Student: The target is an S-protein homolog from Acer: MVAGSIFSGKTTIFIKNNFHSNANSLYVHCRSKDDDIGEHWLDVGQTIAWSFHENAWSTTLFHCYAQWGNQKKYFNAYEYEGTTKNCCVDKGRVTWVLEENGLRAIETNPEKKPQDQDEELTKLNWD

The starting binder is a nanobody: QVQLVESGGGLVQAGGSLRLSCAASGRTISKATVGWFRRAPGKEREFVATISADSDTTFYTDSVKGRFTISRDHAKNTVSLQMNSLRPEDTAVYYCAAHGGKVFYFWAAFYDYWGQGTRVTVSA

Co-folded model of the target and the binder:
């Protein structure tokens, strides 16, 4: 049994500013129990990303706050495995696209064929 | 205080290969997120590749994906960029950059430490 490559099941979260206006920077701050991703001010088109492993003893919940001008949202960019199992396999990538009409989580599976489209997992409205 | 030094640049014919190396003086680079950027004449620096501090995750700009490989040697405290199947449009000064956090950045403005660059010229 080849164990090494299976244990590299990282999840990567991307946050992308997909607004079509430079009137504001997109503020984002994400945190988990163990990691503070830090405050970021993103210009249009900019993206931040980070990776983590799920393991038997760790919670994998990233709680985020985003603000663009008067648009604000607290959201979970990644939730503990018990309710999001189908979202993020150990090697998954989730991109949060933040734009005028909401926040969309998109899963990109690198094992899919190149012609396959990304799948929208959820969409949230600004508060 | 931290100085990054790139090496391995040079002149190569199209289709050839080069291996760039990035080392830190005075501090370990093994716990830093490292990126490679390049600047072609008349252009701004653009992202090429990045490797996480734990060497577990890499990202590449689309134009180099499948041709370039970023890797880390913890024993030598270096990060390398293996560049295969080089094309004339890869001609640029290549810079390594680093920061101490876990976040991947794809824009030069987010990186704290920079080398002075190494020149890569790919002739037709």
């Amino acid at each position: 049994m080849v164990a090494g490559s299976i244990f590299s099941g990282k999840t990567t979260i991307f946050i992308k500013n997909n607004f079509h206006s430079n009137a504001n920077s997109l503020y984002v701050h994400c945190r988990s129990k163990d990691d503070d991703i830090g405050e970021h001010w993103l210009d249009v088109g900019q993206t931040i990303a980070w990776s983590f492993h799920e393991n038997a003893w760790s919670t994998t919940l990233f709680h985020c706050y985003a603000q663009w001008g008067n648009q604000k949202k607290y959201f979970n960019a990644y939730e503990y495995e018990g309710t999001t199992k189908n979202c993020c396999v150990d090697k998954g990538r989730v991109t949060w696209v933040l734009e005028e009409n909401g926040l969309r989580a998109i899963e990109t599976n690198p094992e899919k064929k190149p012609q396959d489209q990304d799948e929208e997992l959820t969409k949230l409205n600004w508060d | 205080q931290v100085q990054l030094v790139e090496s391995g640049g040079g002149l190569v014919q199209a289709g050839g290969s080069l291996r760039l190396s990035c080392a830190a003086s005075g501090r370990t680079i093994s716990k830093a997120t490292v990126g490679w950027f390049r600047r072609a004449p008349g252009k701004e620096r653009e992202f090429v590749a990045t490797i996480s501090a734990d060497s577990d995750t890499t990202f590449y700009t689309d134009s180099v994906k499948g041709r370039f490989t970023i890797s880390r040697d913890h024993a030598k405290n270096t990060v390398s960029l293996q560049m295969n199947s080089l094309r004339p449009e890869d001609t640029a000064v290549y810079y390594c950059a680093a920061h101490g956090g876990k976040v991947f950045y794809f824009w030069a403005a987010f990186y704290d430490y920079w080398g002075q660059g190494t020149r890569v010229t790919v002739s037709a």

Where do they meet?

Tutor: Mostly on target strands bearing Lys10, Phe14, His40 and Gln46 through Ser51, with loop residues Asp35 and Ile37 alongside. The binder's CDR2 loop contributes Thr57 and Phe59, while CDR3 supplies Lys102 through Trp107, plus Phe110. Numbering runs sequentially along each chain. All structures and outcomes here come from predictions of the interface, not from measurements.

Student: What happens with leucine in place of Val103 and serine in place of Trp107?

Tutor: The mutant greatly underperforms the start in silico. Val103 sat against target Ile37, His40 and Ile48, and Trp107 against target Gly45, Gln46 and Thr47. The mutant cannot be placed reliably, and either mutation could be responsible.

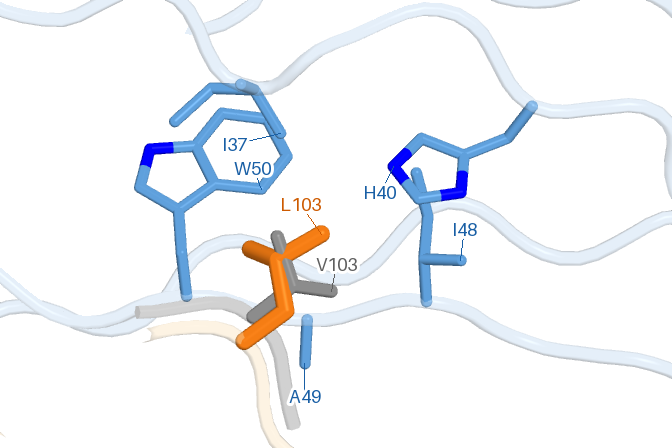
Leucine in place of Val103 near target Ile37, His40 and Ile48, with the old side chain gray, the new orange and target residues blue. The close-ups each come from a single predicted structure, whose polar contacts are dashed; a bond that most other predictions lack is treated as absent in the text.

Student: And tryptophan in place of Phe104, with glutamate in place of Trp107?

Tutor: Binding is far less likely, by the model. Phe104 made a backbone-to-backbone hydrogen bond with target Ala49 and lay against Ala49 and Trp50. No dependable complex emerges; the larger ring may fit poorly, but glutamate could also contribute.

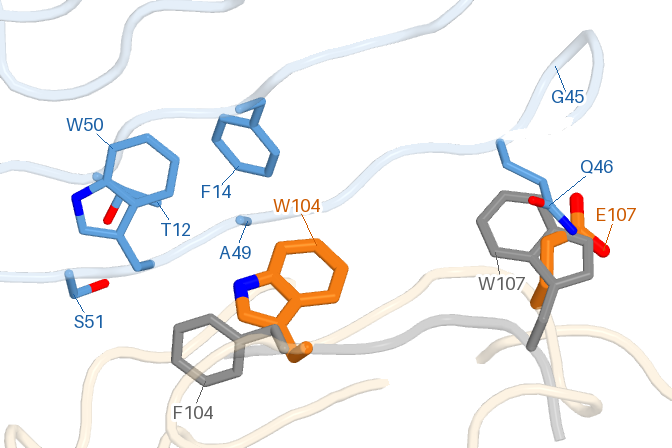
Tryptophan in place of Phe104 and glutamate in place of Trp107, near target Gln46, Ala49 and Trp50.

Student: What about aspartate in place of Trp107, alone?

Tutor: It outperforms the start in silico and becomes the best design so far. Tryptophan spanned target Gly45 through Thr47, whereas aspartate touches only Gln46. A small polar side chain may suit that glutamine better than a bulky ring.

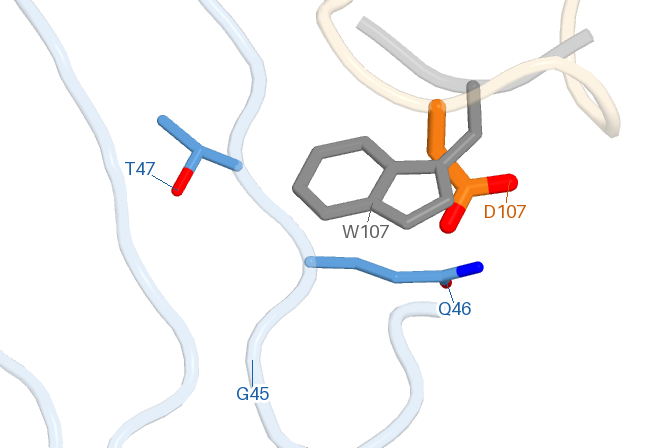
Aspartate in place of Trp107, beside target Gly45, Gln46 and Thr47.

Student: Building on that, glycine in place of both Ser55 and Asp56, in CDR2?

Tutor: The pair is computed to be favorable and is carried forward. The backbone hydrogen bond to target Lys10 moves from binder position 55 to 56, perhaps because glycines let the loop bend differently. In this design, Thr57 also hydrogen-bonds to target Lys10, and Asp107 to target Gln46.

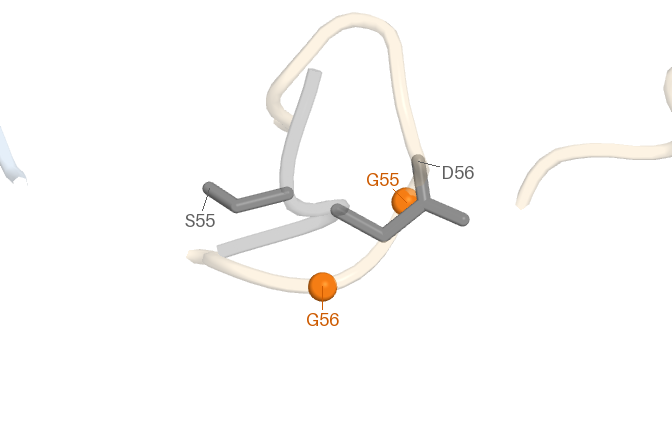
Glycine in place of Ser55 and Asp56, with the old binder laid onto the new pose.

Student: How about threonine in place of Phe104 and histidine in place of Phe110?

Tutor: This mutant badly underperforms the best design so far in silico, with no trustworthy placement. Phe104 rested on target Ala49 and Trp50, and Phe110 on target Gln46. More polar replacements may cover those surfaces poorly.

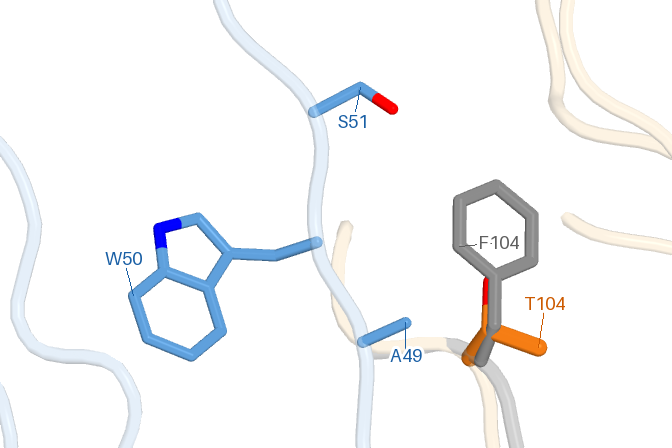
Threonine in place of Phe104, near target Ala49, Trp50 and Ser51.

Student: And asparagine in place of Ala109, in CDR3?

Tutor: It is computed to be about neutral and is not kept. Neither residue holds a steady target contact, although the bond from binder Asp107 to target Gln46 disappears.

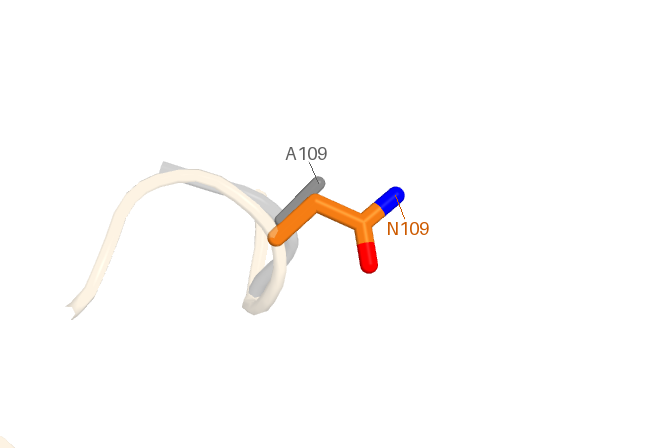
Asparagine in place of binder Ala109.

Student: What of valine in place of Thr57 and phenylalanine in place of Tyr105?

Tutor: The mutant is less likely to bind, by the model. Each mutation removes a hydroxyl. Val57 touches target Lys10 and Ser51, and Phe105 still meets target His40 and Ile48, but the hydrogen bonds to Lys10 and His40 are gone. Either loss could explain the decline.

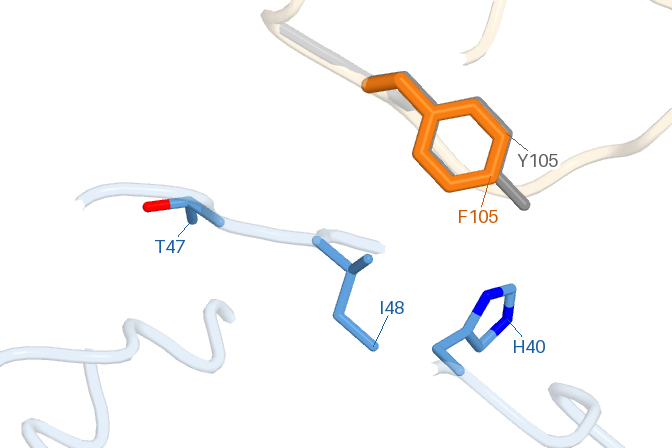
Phenylalanine in place of Tyr105, near target His40 and Ile48.

Student: Suppose we have isoleucine in place of Lys102 and valine in place of Phe104?

Tutor: That is computed to be strongly unfavorable. Lys102 only grazed target Asp35 and Ala49, whereas isoleucine settles against Asp35 and Ile37. Val104 keeps the backbone bond to target Ala49 but loses Trp50. That loss, or a greasy group beside an acid, may outweigh a new hydrogen bond from binder Thr57 to target Ser51.

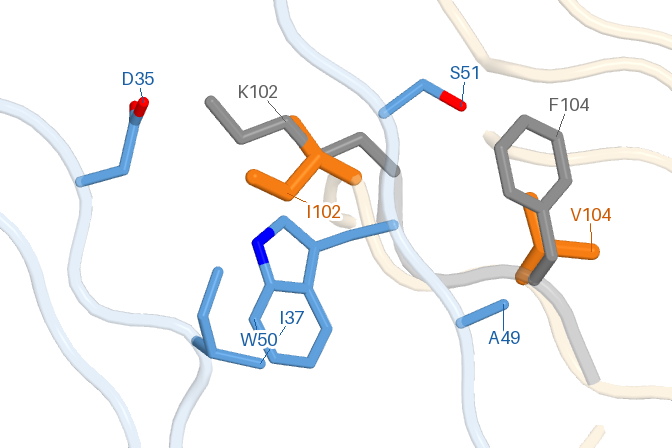
Isoleucine in place of Lys102 and valine in place of Phe104, near target Asp35, Ile37, Ala49 and Trp50.

Student: And asparagine in place of Thr57, with glycine in place of Asp107?

Tutor: It underperforms in silico by a wide margin. Asn57 still touches target Lys10 but hydrogen-bonds to Ser51 instead, while Gly107 lets go of target Gln46. Glycine might also loosen CDR3, though the two effects cannot be separated.

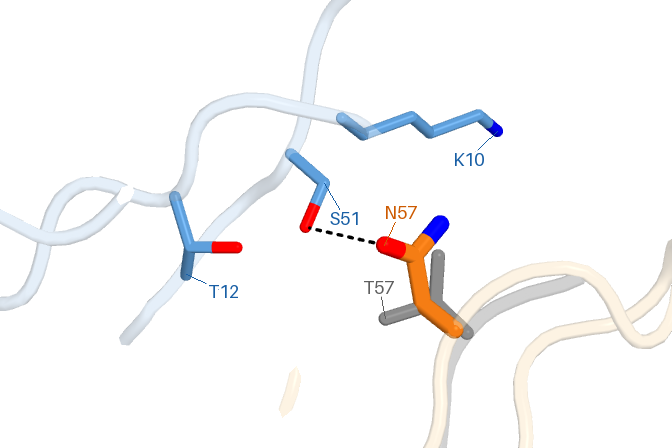
Asparagine in place of Thr57, near target Lys10, Thr12 and Ser51.

Student: What about tyrosine in place of Lys102 and serine in place of Phe110?

Tutor: The combination is computed to be unfavorable. Tyr102 leans on target Ile37 instead of brushing Asp35 and Ala49, Ser110 loses target Gln46, and binder Val103 slips off target His40. The new contact apparently cannot repay those losses.

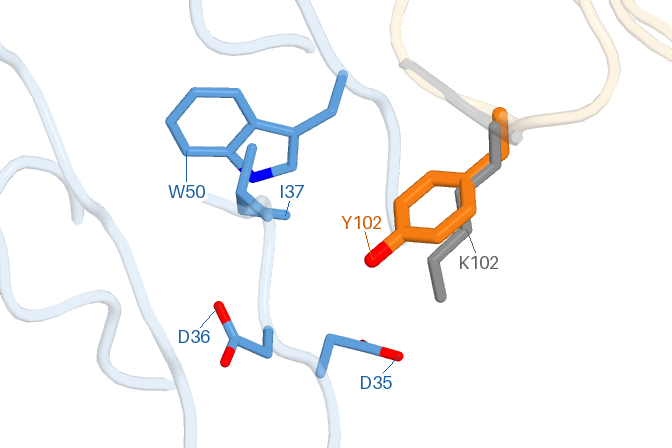
Tyrosine in place of Lys102, near target Asp35 and Ile37.

Student: Phenylalanine in place of Val103, with threonine in place of Asp107?

Tutor: By the model, this mutant is much less likely to bind, and its position is uncertain. A ring may crowd valine's spot by target His40 and Ile48, although the aspartate that bonded to target Gln46 changes too.

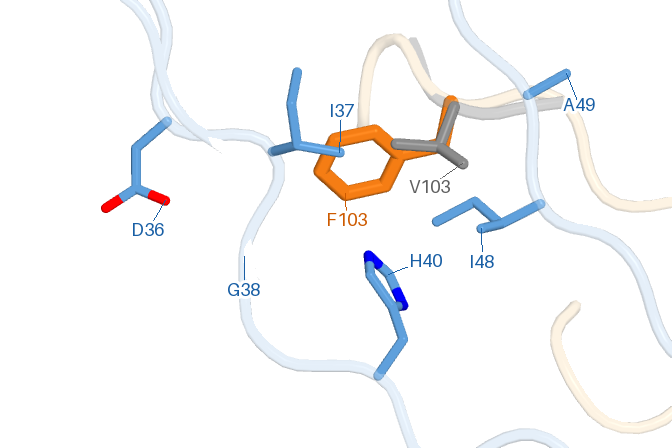
Phenylalanine in place of Val103, near target Ile37, His40 and Ile48.

Student: How does leucine fare in place of both Tyr105 and Asp107?

Tutor: It severely underperforms in silico, leaving no reliable complex to inspect. Leucine's side chain can make neither tyrosine's hydrogen bond to target His40 nor aspartate's to target Gln46, which plausibly contributes.

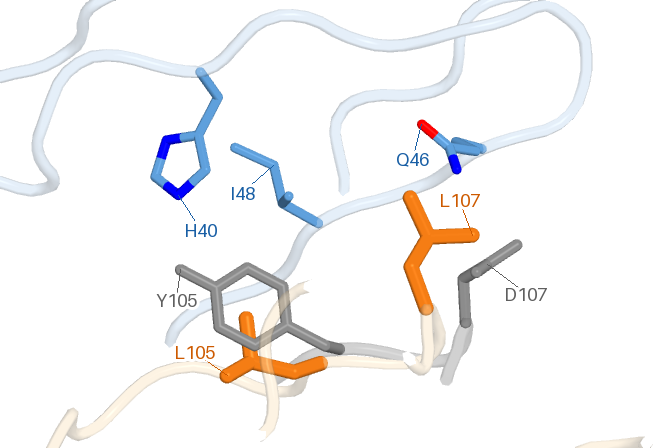
Leucine in place of Tyr105 and Asp107, laid onto the earlier design's pose near target His40, Gln46 and Ile48.

Student: And proline in place of Tyr105, with aspartate in place of Phe110?

Tutor: These are computed to be highly unfavorable together, and no convincing arrangement appears. The aromatic rings that met target His40, Ile48 and Gln46 are removed, and proline may also distort the loop.

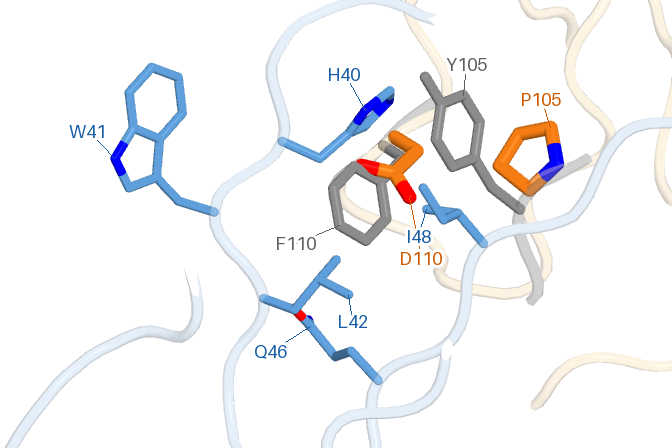
Proline in place of Tyr105 and aspartate in place of Phe110, laid onto the earlier design's pose near target His40, Gln46 and Ile48.

Student: What does asparagine in place of Gly56 do?

Tutor: Binding is about as likely as before, by the model, so glycine stays. Both residues bond to target Lys10 through the backbone, which may explain why the swap matters little.

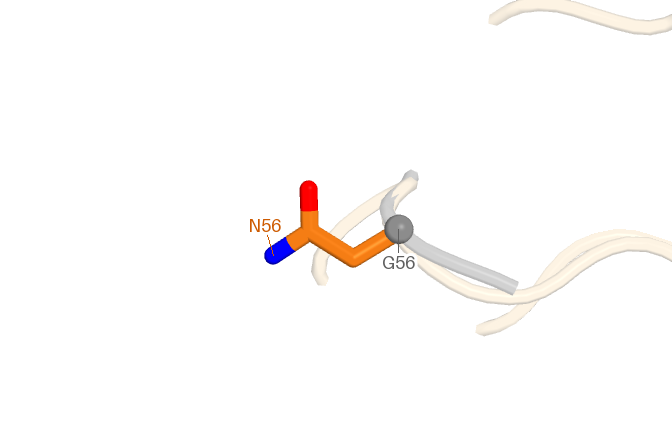
Asparagine in place of binder Gly56.

Student: And asparagine in place of both Gly101 and Ala109, in CDR3?

Tutor: This mutant outperforms the best design so far in silico and replaces it. Neither position steadily touches the target before or after, and binder Asp107 loses its hydrogen bond to target Gln46, so contacts do not explain the gain. Since Asn109 alone is neutral, Asn101 seems to matter, by itself or in partnership.

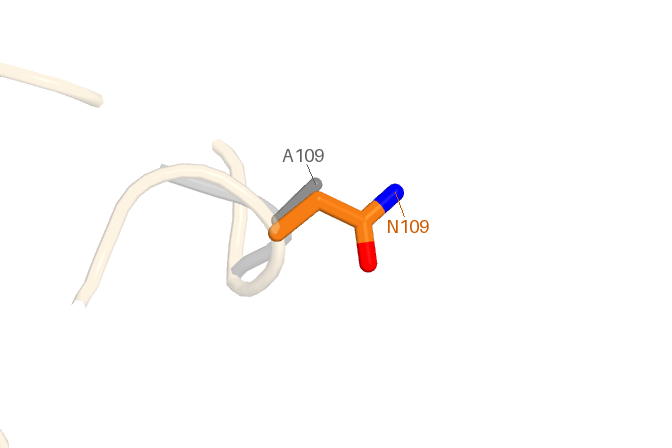
Asparagine in place of binder Ala109.

Student: From there, threonine in place of Asp107?

Tutor: It performs about equally in silico, and aspartate stays. Where Asp107 simply touched target Gln46, Thr107 hydrogen-bonds to it, as does binder Asn109, so extra bonds need not improve a design. This also points to Phe103 as the likelier problem in the earlier pairing with Thr107, though the background differs.

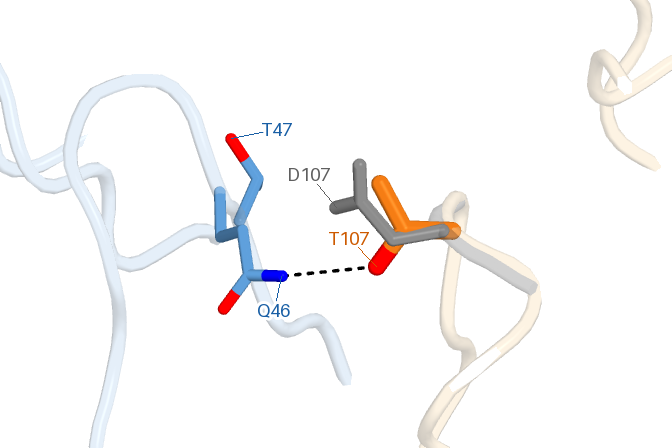
Threonine in place of Asp107, beside target Gln46 and Thr47.

Student: What about tyrosine in place of Phe104 and phenylalanine in place of Tyr105?

Tutor: That mutant is far less likely to bind, by the model, and cannot be positioned with confidence. One ring gains a hydroxyl where it met target Ala49 and Trp50, and the other loses its hydroxyl by target His40. Either change may upset the fit.

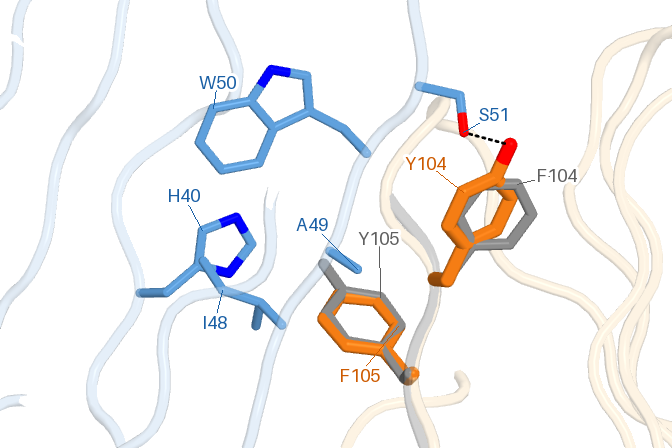
Tyrosine in place of Phe104 and phenylalanine in place of Tyr105, near target His40, Ile48, Ala49 and Trp50.

Student: Which design is best overall?

Tutor: The one carrying Gly55, Gly56, Asn101, Asp107 and Asn109. It far outperforms the start in silico, with a confidently predicted interface. Its sequence is: QVQLVESGGGLVQAGGSLRLSCAASGRTISKATVGWFRRAPGKEREFVATISADGGTTFYTDSVKGRFTISRDHAKNTVSLQMNSLRPEDTAVYYCAAHGNKVFYFDANFYDYWGQGTRVTVSA

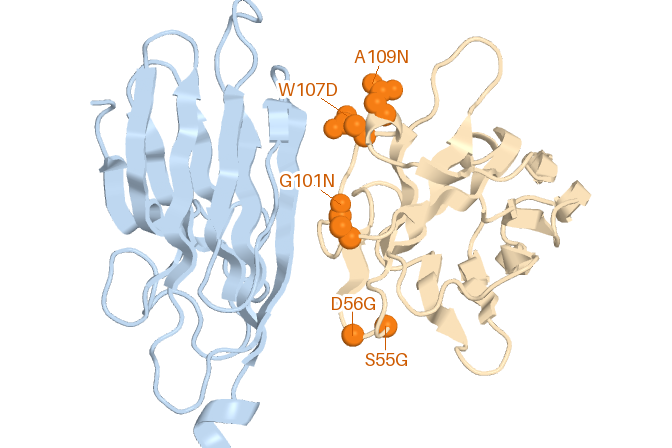
The whole final complex, with the target pale blue, the binder pale orange and side chains that differ from the start as orange spheres.

Student: So what does this target want from a binder?

Tutor: The predictions favor a hydrophobic, largely aromatic CDR3 core. Compact Val103 meets target His40 and Ile48, Phe104 pairs with the backbone of target Ala49 and covers Trp50, and Tyr105 hydrogen-bonds to target His40. Phe106 and CDR2's Phe59 lie against target Phe14, though neither is varied here.

Around that core, they favor Lys102 forming a salt bridge with target Asp35, Thr57 bonding to target Lys10 beside a flexible stretch of CDR2, and Phe110 against target Gln46. Binder position 107 suits a small polar residue such as aspartate or threonine.

They disfavor mutants that enlarge binder Val103, replace the rings at 104, 105 or 110, or remove Thr57's hydroxyl. Those warnings all come from paired mutations, so each position's share remains uncertain.